# Fitting an antibody to the loops of an NFACT domain

How can a binder grip a surface made mostly of loops, where lysines, glutamines and an aspartate lie among hydrophobic side chains? Polar groups that give up water need new partners, while the nonpolar ones need a close fit. This site belongs to an NFACT RNA-binding domain-containing protein from a viral metagenome, and the binder is an antibody Fv. All structures and outcomes here are computed, and none has been tested by experiment.

Target sequence: MYTEVFNGNYHIRLGKKQQENDNIIRTSPQTALWFHLKDFPSAHAVVTNIVKPGVYDKEVIIRAASLVKDNAKQGVNNLQKLSVNYLPIKNVKRTEIPGQVILTKTPKTIHI

Starting design: VH: QVQLVQSGAEVKKPGSSVKVSCKVSGGSIRKGFTNWVRQAPGQGLEWMGRIIAQYGDTNYAQKFQGRVTITADESTSTAYMELSSLRSEDTAVYYCARMVNKSGLNIWGQGTMVTVSS VL: DIQMTQSPSSLSASVGDRVTITCQASQDIKFYLNWYQHKPGKAPNLLISDADTLHTGVPSRFSGSGSGTHFTFTISSLQPEDIATYYCQHDFNIDLLTFGQGTKLEIK

Predicted structure:
Amino acid sequence: MYTEVFNGNYHIRLGKKQQENDNIIRTSPQTALWFHLKDFPSAHAVVTNIVKPGVYDKEVIIRAASLVKDNAKQGVNNLQKLSVNYLPIKNVKRTEIPGQVILTKTPKTIHI
Amino acid sequence: QVQLVQSGAEVKKPGSSVKVSCKVSGGSIRKGFTNWVRQAPGQGLEWMGRIIAQYGDTNYAQKFQGRVTITADESTSTAYMELSSLRSEDTAVYYCARMVNKSGLNIWGQGTMVTVSS
Amino acid sequence: DIQMTQSPSSLSASVGDRVTITCQASQDIKFYLNWYQHKPGKAPNLLISDADTLHTGVPSRFSGSGSGTHFTFTISSLQPEDIATYYCQHDFNIDLLTFGQGTKLEIK
């Protein structure tokens, strides 16, 4: 599992395997921000604001989306303008399939 | 439920071509990527190539380079595999299989038998 | 190209036996290895992805492990319905997905 402190106030966690992805979702606050490629298999990333929960600036959103793209499978990670979905953990439900989720709200999308 | 429905069995003569279709039902061919895998009688599974439909991006196994063409039509949600210059050893079941938002080929078509005989 | 070598190519075992199949990659593929079950007349069935992650509905007697170049697939207690050919396959790079040669599993 990859972890990073971004700008002093954000924790970014990125799962490298399906069980890590499940654990990140299960152990994250409901206000944390979840990231995943829109159209391809990808790592899951979660951003937590450890200072002001629920508040995320554009810089951390770009950073988390970039981490998801860079950790995508070879061949996917060099595609132009990849779409990355993101939304709060409260709207991300795990299924019985490790690494699979159901989204209960329309996610926001960033293109990188 | 997402399903992959392939075209029916074909009997072909050596030197001809075959085009097998794979319709994505209940989902979008735009998501993930579509693969073609074959199995000749008594042989293992053999990957032929894949397409990323939204980019028109293809890649083929070296063995099939120059003989295989994989295409996709987003408007009909259908992928195609065309194999030219058929030989008797191309007799096989041809599968389409997809990787969408999870690792592994987790969605498979029913298979299309292609028989090459004179 | 990344070559996948399975061992053994065939094996015979009794119901209740522990069965182990190995897969070796010609280069480091990290954990990007999948296992499939293939029965005659049916499409291949994904059992395990990413070396050790069970696909939904797959019985817990199936497991996988490994990383890098050496991977292991195990059936902890063989059942009659497990007669099939088993394949490893990597998806380390989506430009080339290579299958192992297969392992034909028979029940004594």

H: and L: mark the antibody's heavy and light chains, each numbered sequentially, and unprefixed residues are the target's. Every trial is compared with the parent, the best design up to that point.

## Trial 1: H:N101T + L:D52R + L:L54W

Problem: What follows from a threonine in CDR-H3, plus a charge reversal and a tryptophan in CDR-L2?

Solution: The design ranks about the same, so the parent stays. L:R52 loses the aspartate's salt bridge to K17, while H:T101 settles against D39 and L:W54 grazes I97 and P98. Gains and losses may cancel.

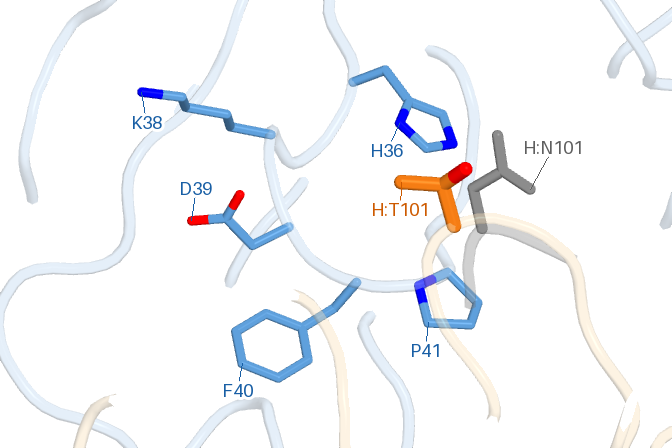
H:N101T near D39, F40 and P41, with the old side chain gray, the new one orange and target residues blue, as in all close-ups. Throughout, dashed lines are the polar contacts of just the one model drawn; the discussion ignores those that don't recur across predictions.

## Trial 2: H:Q54K

Problem: How does a positive charge fare in place of this CDR-H2 amide?

Solution: Predicted affinity increases, and the mutation is carried forward. The glutamine hydrogen-bonds to D39, whereas the lysine forms a salt bridge with it and also hydrogen-bonds to S83. A long, cationic side chain seems well suited to this carboxylate.

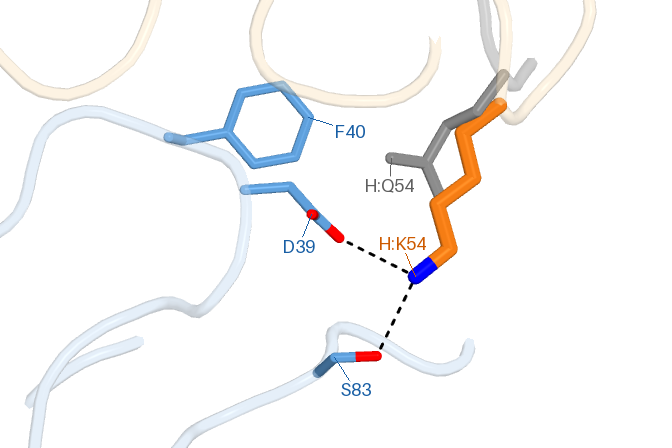
H:Q54K with D39, F40 and S83.

## Trial 3: L:D95N

Problem: Does removing a negative charge from CDR-L3 matter?

Solution: The modelled interaction gets stronger, and L:N95 joins the parent. Both residues only brush G75, so their own contacts do not explain the gain. Nearby, L:F92 acquires a backbone hydrogen bond with Q74, which suggests a small adjustment of the loop.

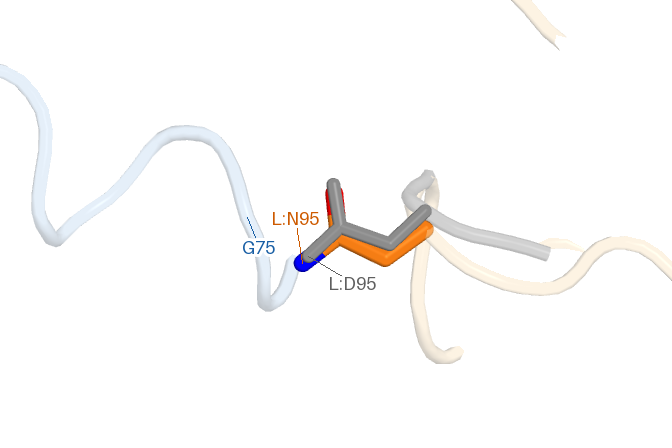
L:D95N beside G75.

## Trial 4: L:N93F

Problem: What happens when an aromatic ring replaces this CDR-L3 amide?

Solution: The variant underperforms in silico and is dropped. Both side chains rest against Q74, leaving the cause unclear. A polar residue may simply be a better neighbour for the glutamine.

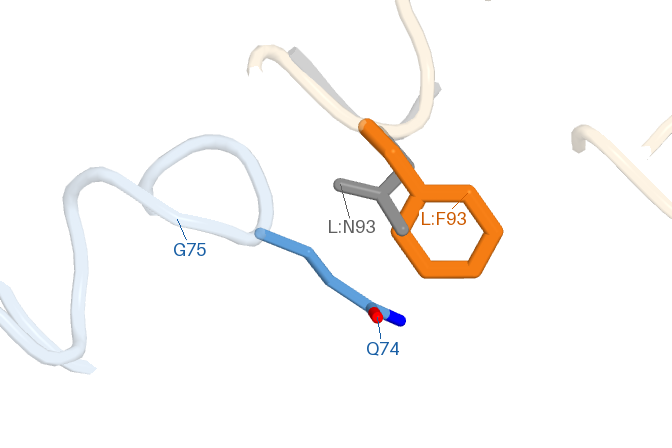
L:N93F with Q74 and G75.

## Trial 5: H:K54H

Problem: How does histidine compare with lysine in CDR-H2?

Solution: Predicted affinity decreases sharply, so H:K54 stays. The salt bridge to D39 and the hydrogen bond to S83 both vanish, leaving only a faint touch on D39. Shorter and mostly neutral, histidine probably lacks both the reach and the charge.

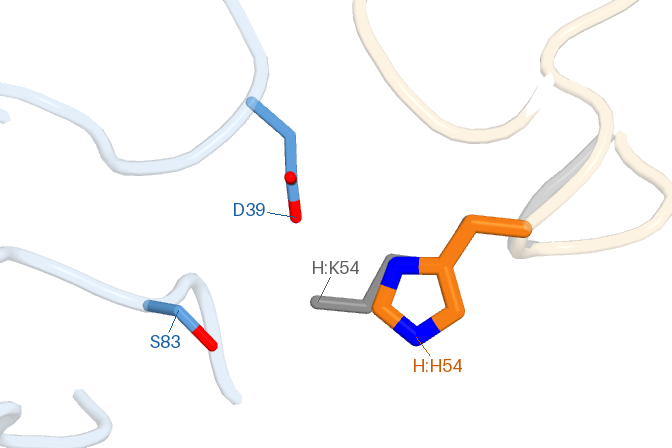
H:K54H with D39 and S83.

## Trial 6: H:G56D + H:K102T + H:S103Y

Problem: What comes of an acid in CDR-H2 combined with two changes in CDR-H3?

Solution: The combination is predicted to stabilize the complex and becomes the parent. H:S103 hydrogen-bonds to K73, whereas H:Y103 lies against P41, K73 and V76 and hydrogen-bonds to the P41 backbone. Position H:102 remains peripheral, and H:56 makes no lasting contact. Elsewhere, H:K31 gains a salt bridge to D39. This trial alone cannot divide the credit.

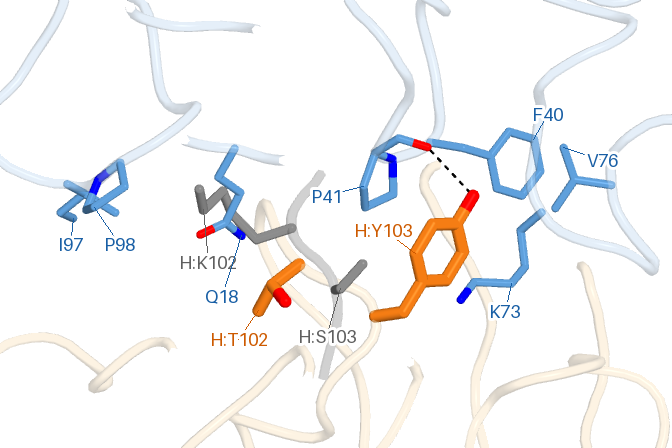
H:S103Y and H:K102T among Q18, P41, K73 and V76.

## Trial 7: L:F92Y

Problem: What does an added hydroxyl do on this CDR-L3 ring?

Solution: The ranking hardly moves, and L:F92 is retained. Either ring leans on Q74, and the hydroxyl finds no evident partner.

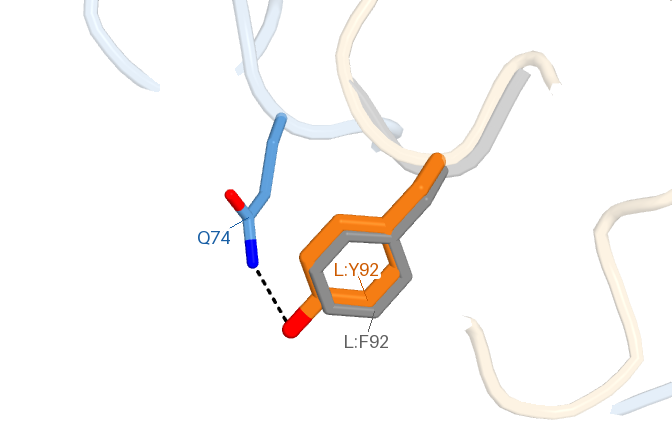
L:F92Y beside Q74.

## Trial 8: H:Y103F

Problem: What does removing a hydroxyl do on this CDR-H3 ring?

Solution: The modelled interaction gets weaker, so tyrosine stays. Phenylalanine keeps the contacts with P41, K73 and V76 but loses the hydrogen bond to the P41 backbone. That bond appears to matter, since new contacts elsewhere with F40 and Q18 do not compensate.

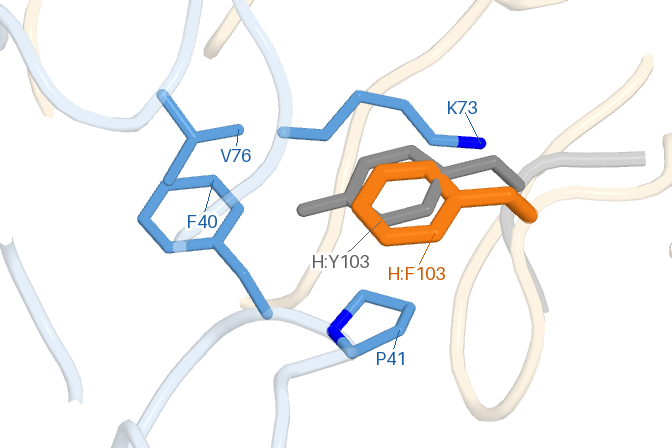
H:Y103F with P41, K73 and V76.

## Trial 9: L:Y32E

Problem: How does an acid compare with an aromatic residue in CDR-L1?

Solution: Predicted affinity is essentially unchanged, as is the parent. The tyrosine sits against K73, and the glutamate forms a salt bridge with it instead. Meanwhile H:K31 loses its bridge to D39, so one ion pair may merely replace another.

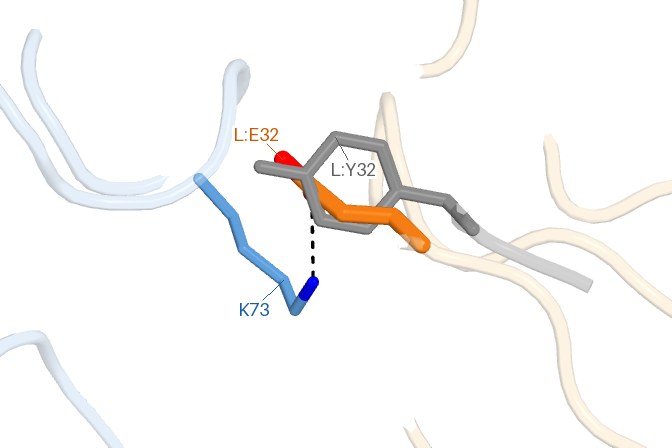
L:Y32E beside K73.

## Trial 10: H:Y103S

Problem: What if serine returns to this CDR-H3 position while the other mutations remain?

Solution: The reversion ranks far worse and is discarded. Serine regains its hydrogen bond to K73 but gives up the ring's contacts and the bond to P41. This isolates the tyrosine as a major contributor in this parent. Since phenylalanine costs less, both ring and hydroxyl appear to count.

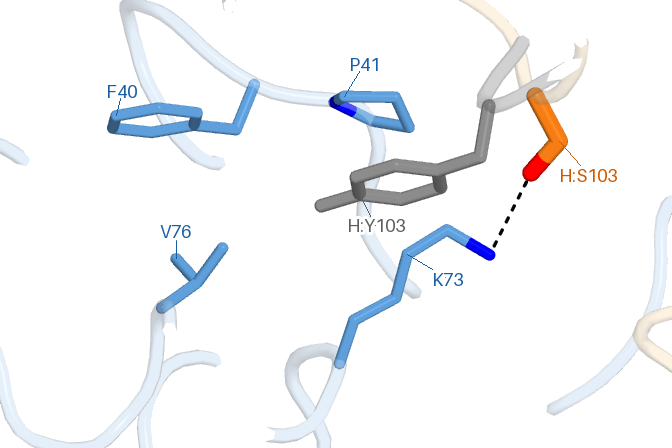
H:Y103S with P41, K73 and V76.

## Trial 11: H:K31D

Problem: How does the complex respond to a charge reversal in CDR-H1?

Solution: The mutation is predicted to destabilize it greatly and is not kept. H:K31 forms a salt bridge with D39 and hydrogen-bonds to the K38 backbone. Aspartate loses both interactions and puts a negative charge close to D39, probably adding repulsion.

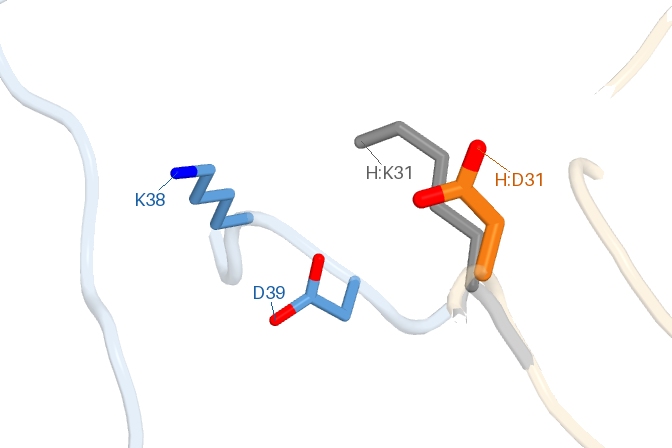
H:K31D with K38 and D39.

## Trial 12: H:K31H + H:M99V + H:Y103Q

Problem: What results from histidine in CDR-H1 together with valine and glutamine in CDR-H3?

Solution: The design underperforms badly in silico, and the parent stands. H:H31 hydrogen-bonds to D39 in place of the salt bridge. H:Q103 touches P41 and hydrogen-bonds to K73, but loses V76 and the P41 backbone bond. H:V99, like methionine, contacts P41. Earlier trials cast suspicion on positions H:31 and H:103, though neither is isolated here.

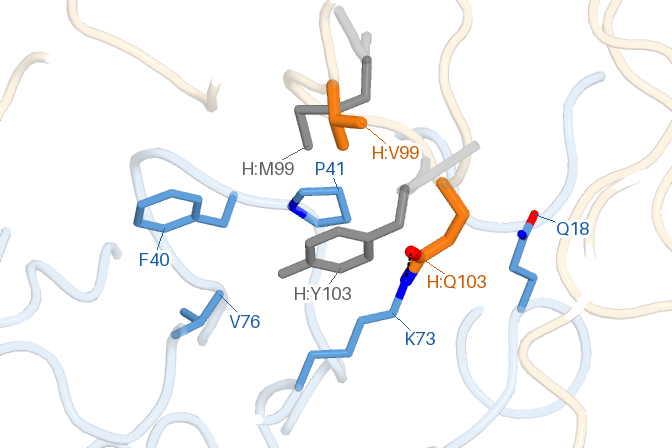
H:Y103Q and H:M99V near P41, K73 and V76.

## Trial 13: H:M99F

Problem: What changes when a rigid ring replaces the flexible methionine in CDR-H3?

Solution: The two designs rank about level, so methionine remains. Both residues nestle against P41, suggesting that either hydrophobic shape can cover the proline.

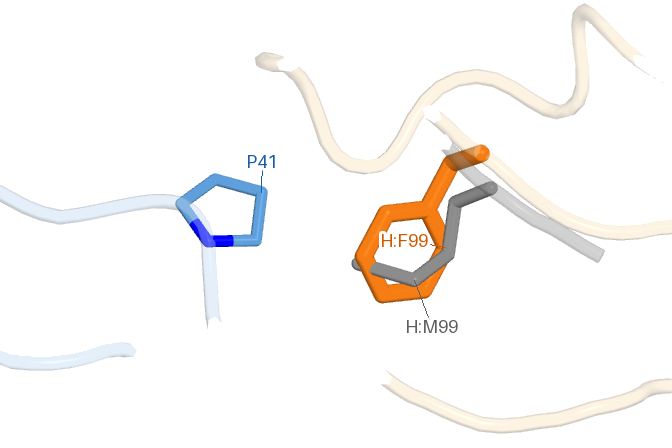
H:M99F beside P41.

## Trial 14: H:G32E + L:F31W + L:D50S

Problem: What is the joint effect of glutamate in CDR-H1, tryptophan in CDR-L1 and serine in CDR-L2?

Solution: The variant ranks far worse and is set aside. No reliable binding arrangement emerges, so its contacts cannot be read. In the parent, H:G32 shares a backbone hydrogen bond with D39, L:F31 rests on K17, and L:D50 skims K17 and Q18. Glutamate might crowd or repel D39, but any of the mutations could be responsible.

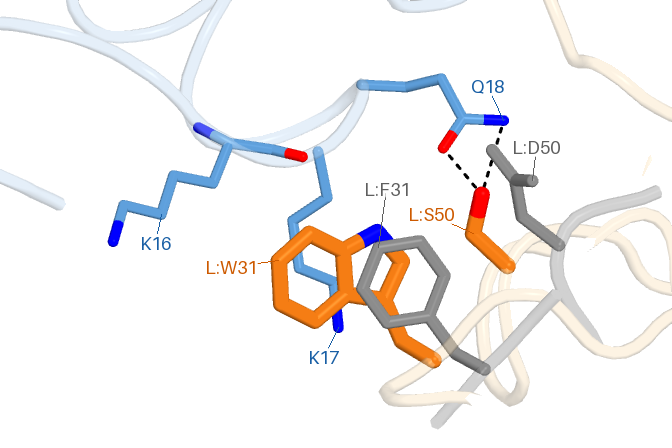
L:F31W and L:D50S with K16, K17 and Q18.

## Trial 15: H:T102I

Problem: How does a more hydrophobic branched residue fare at this CDR-H3 position?

Solution: Predicted affinity decreases, and threonine is retained. Both residues only graze Q18 and P41, with isoleucine also brushing P98. These slight contacts offer no clear explanation.

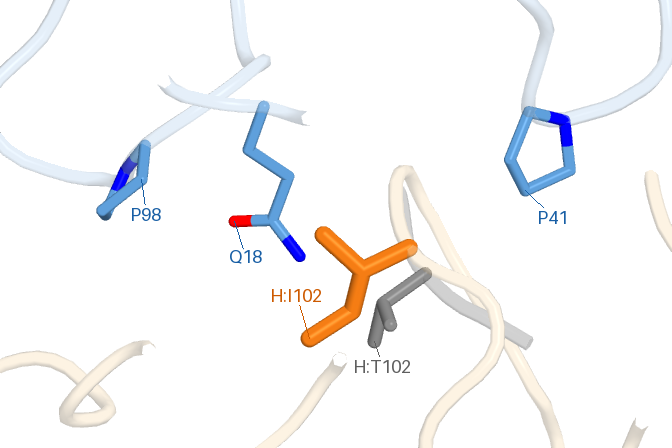
H:T102I near Q18, P41 and P98.

## Trial 16: L:D91Y

Problem: What happens when tyrosine replaces this CDR-L3 acid?

Solution: The modelled interaction gets much weaker, so L:D91 stays. Its salt bridge and backbone hydrogen bond with K73 give way to simple packing. H:K31 also loses its bonds to K38 and D39, hinting that the disturbance spreads across the interface.

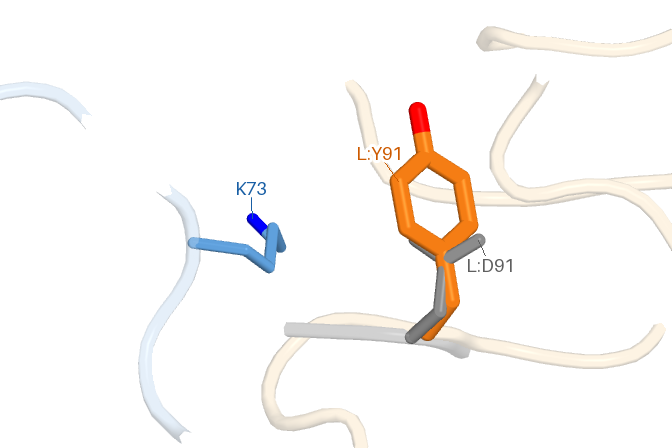
L:D91Y beside K73.

## The resulting design

The best design is the one from trial 6, carrying H:Q54K + H:G56D + H:K102T + H:S103Y + L:D95N. It ranks far better than the start, and its interface is predicted with confidence.

Final design: VH: QVQLVQSGAEVKKPGSSVKVSCKVSGGSIRKGFTNWVRQAPGQGLEWMGRIIAKYDDTNYAQKFQGRVTITADESTSTAYMELSSLRSEDTAVYYCARMVNTYGLNIWGQGTMVTVSS VL: DIQMTQSPSSLSASVGDRVTITCQASQDIKFYLNWYQHKPGKAPNLLISDADTLHTGVPSRFSGSGSGTHFTFTISSLQPEDIATYYCQHDFNINLLTFGQGTKLEIK

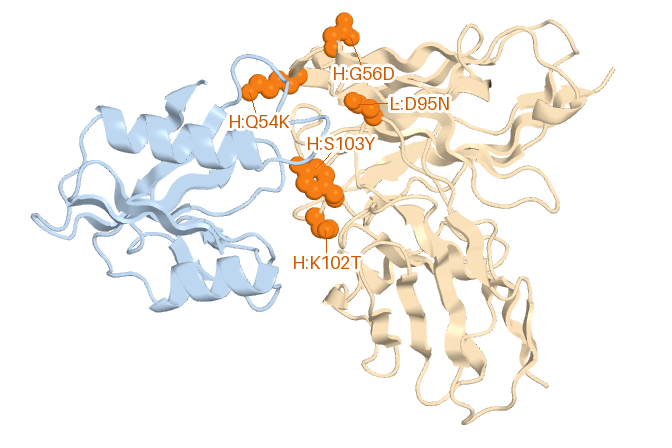
The final complex, with the target pale blue, the binder pale orange and side chains that differ from the start as orange spheres.

## What this target wants

The predictions favor complementary charges at D39 and K73. Lysines at H:31 and H:54 pair with D39, and aspartate at L:91 pairs with K73. Between these charged residues, they favor tyrosine at H:103, whose ring meets P41, K73 and V76 while its hydroxyl bonds to the target backbone.

Hydrophobic contacts surround these anchors, with H:I52 and H:Y55 covering F40 and L79, and L:I94 lying along K73, G75 and V76, although these positions go untested. Asparagine is favored over phenylalanine at L:93 and over aspartate at L:95. There is room for phenylalanine at H:99, tyrosine at L:92 or glutamate at L:32, each without predicted gain.

The models argue against placing an acid next to D39, swapping H:K54 for histidine, trading the L:91 carboxylate for a ring, or stripping H:103 of its ring or hydroxyl. They also disfavor extra hydrophobic bulk at the peripheral position H:102.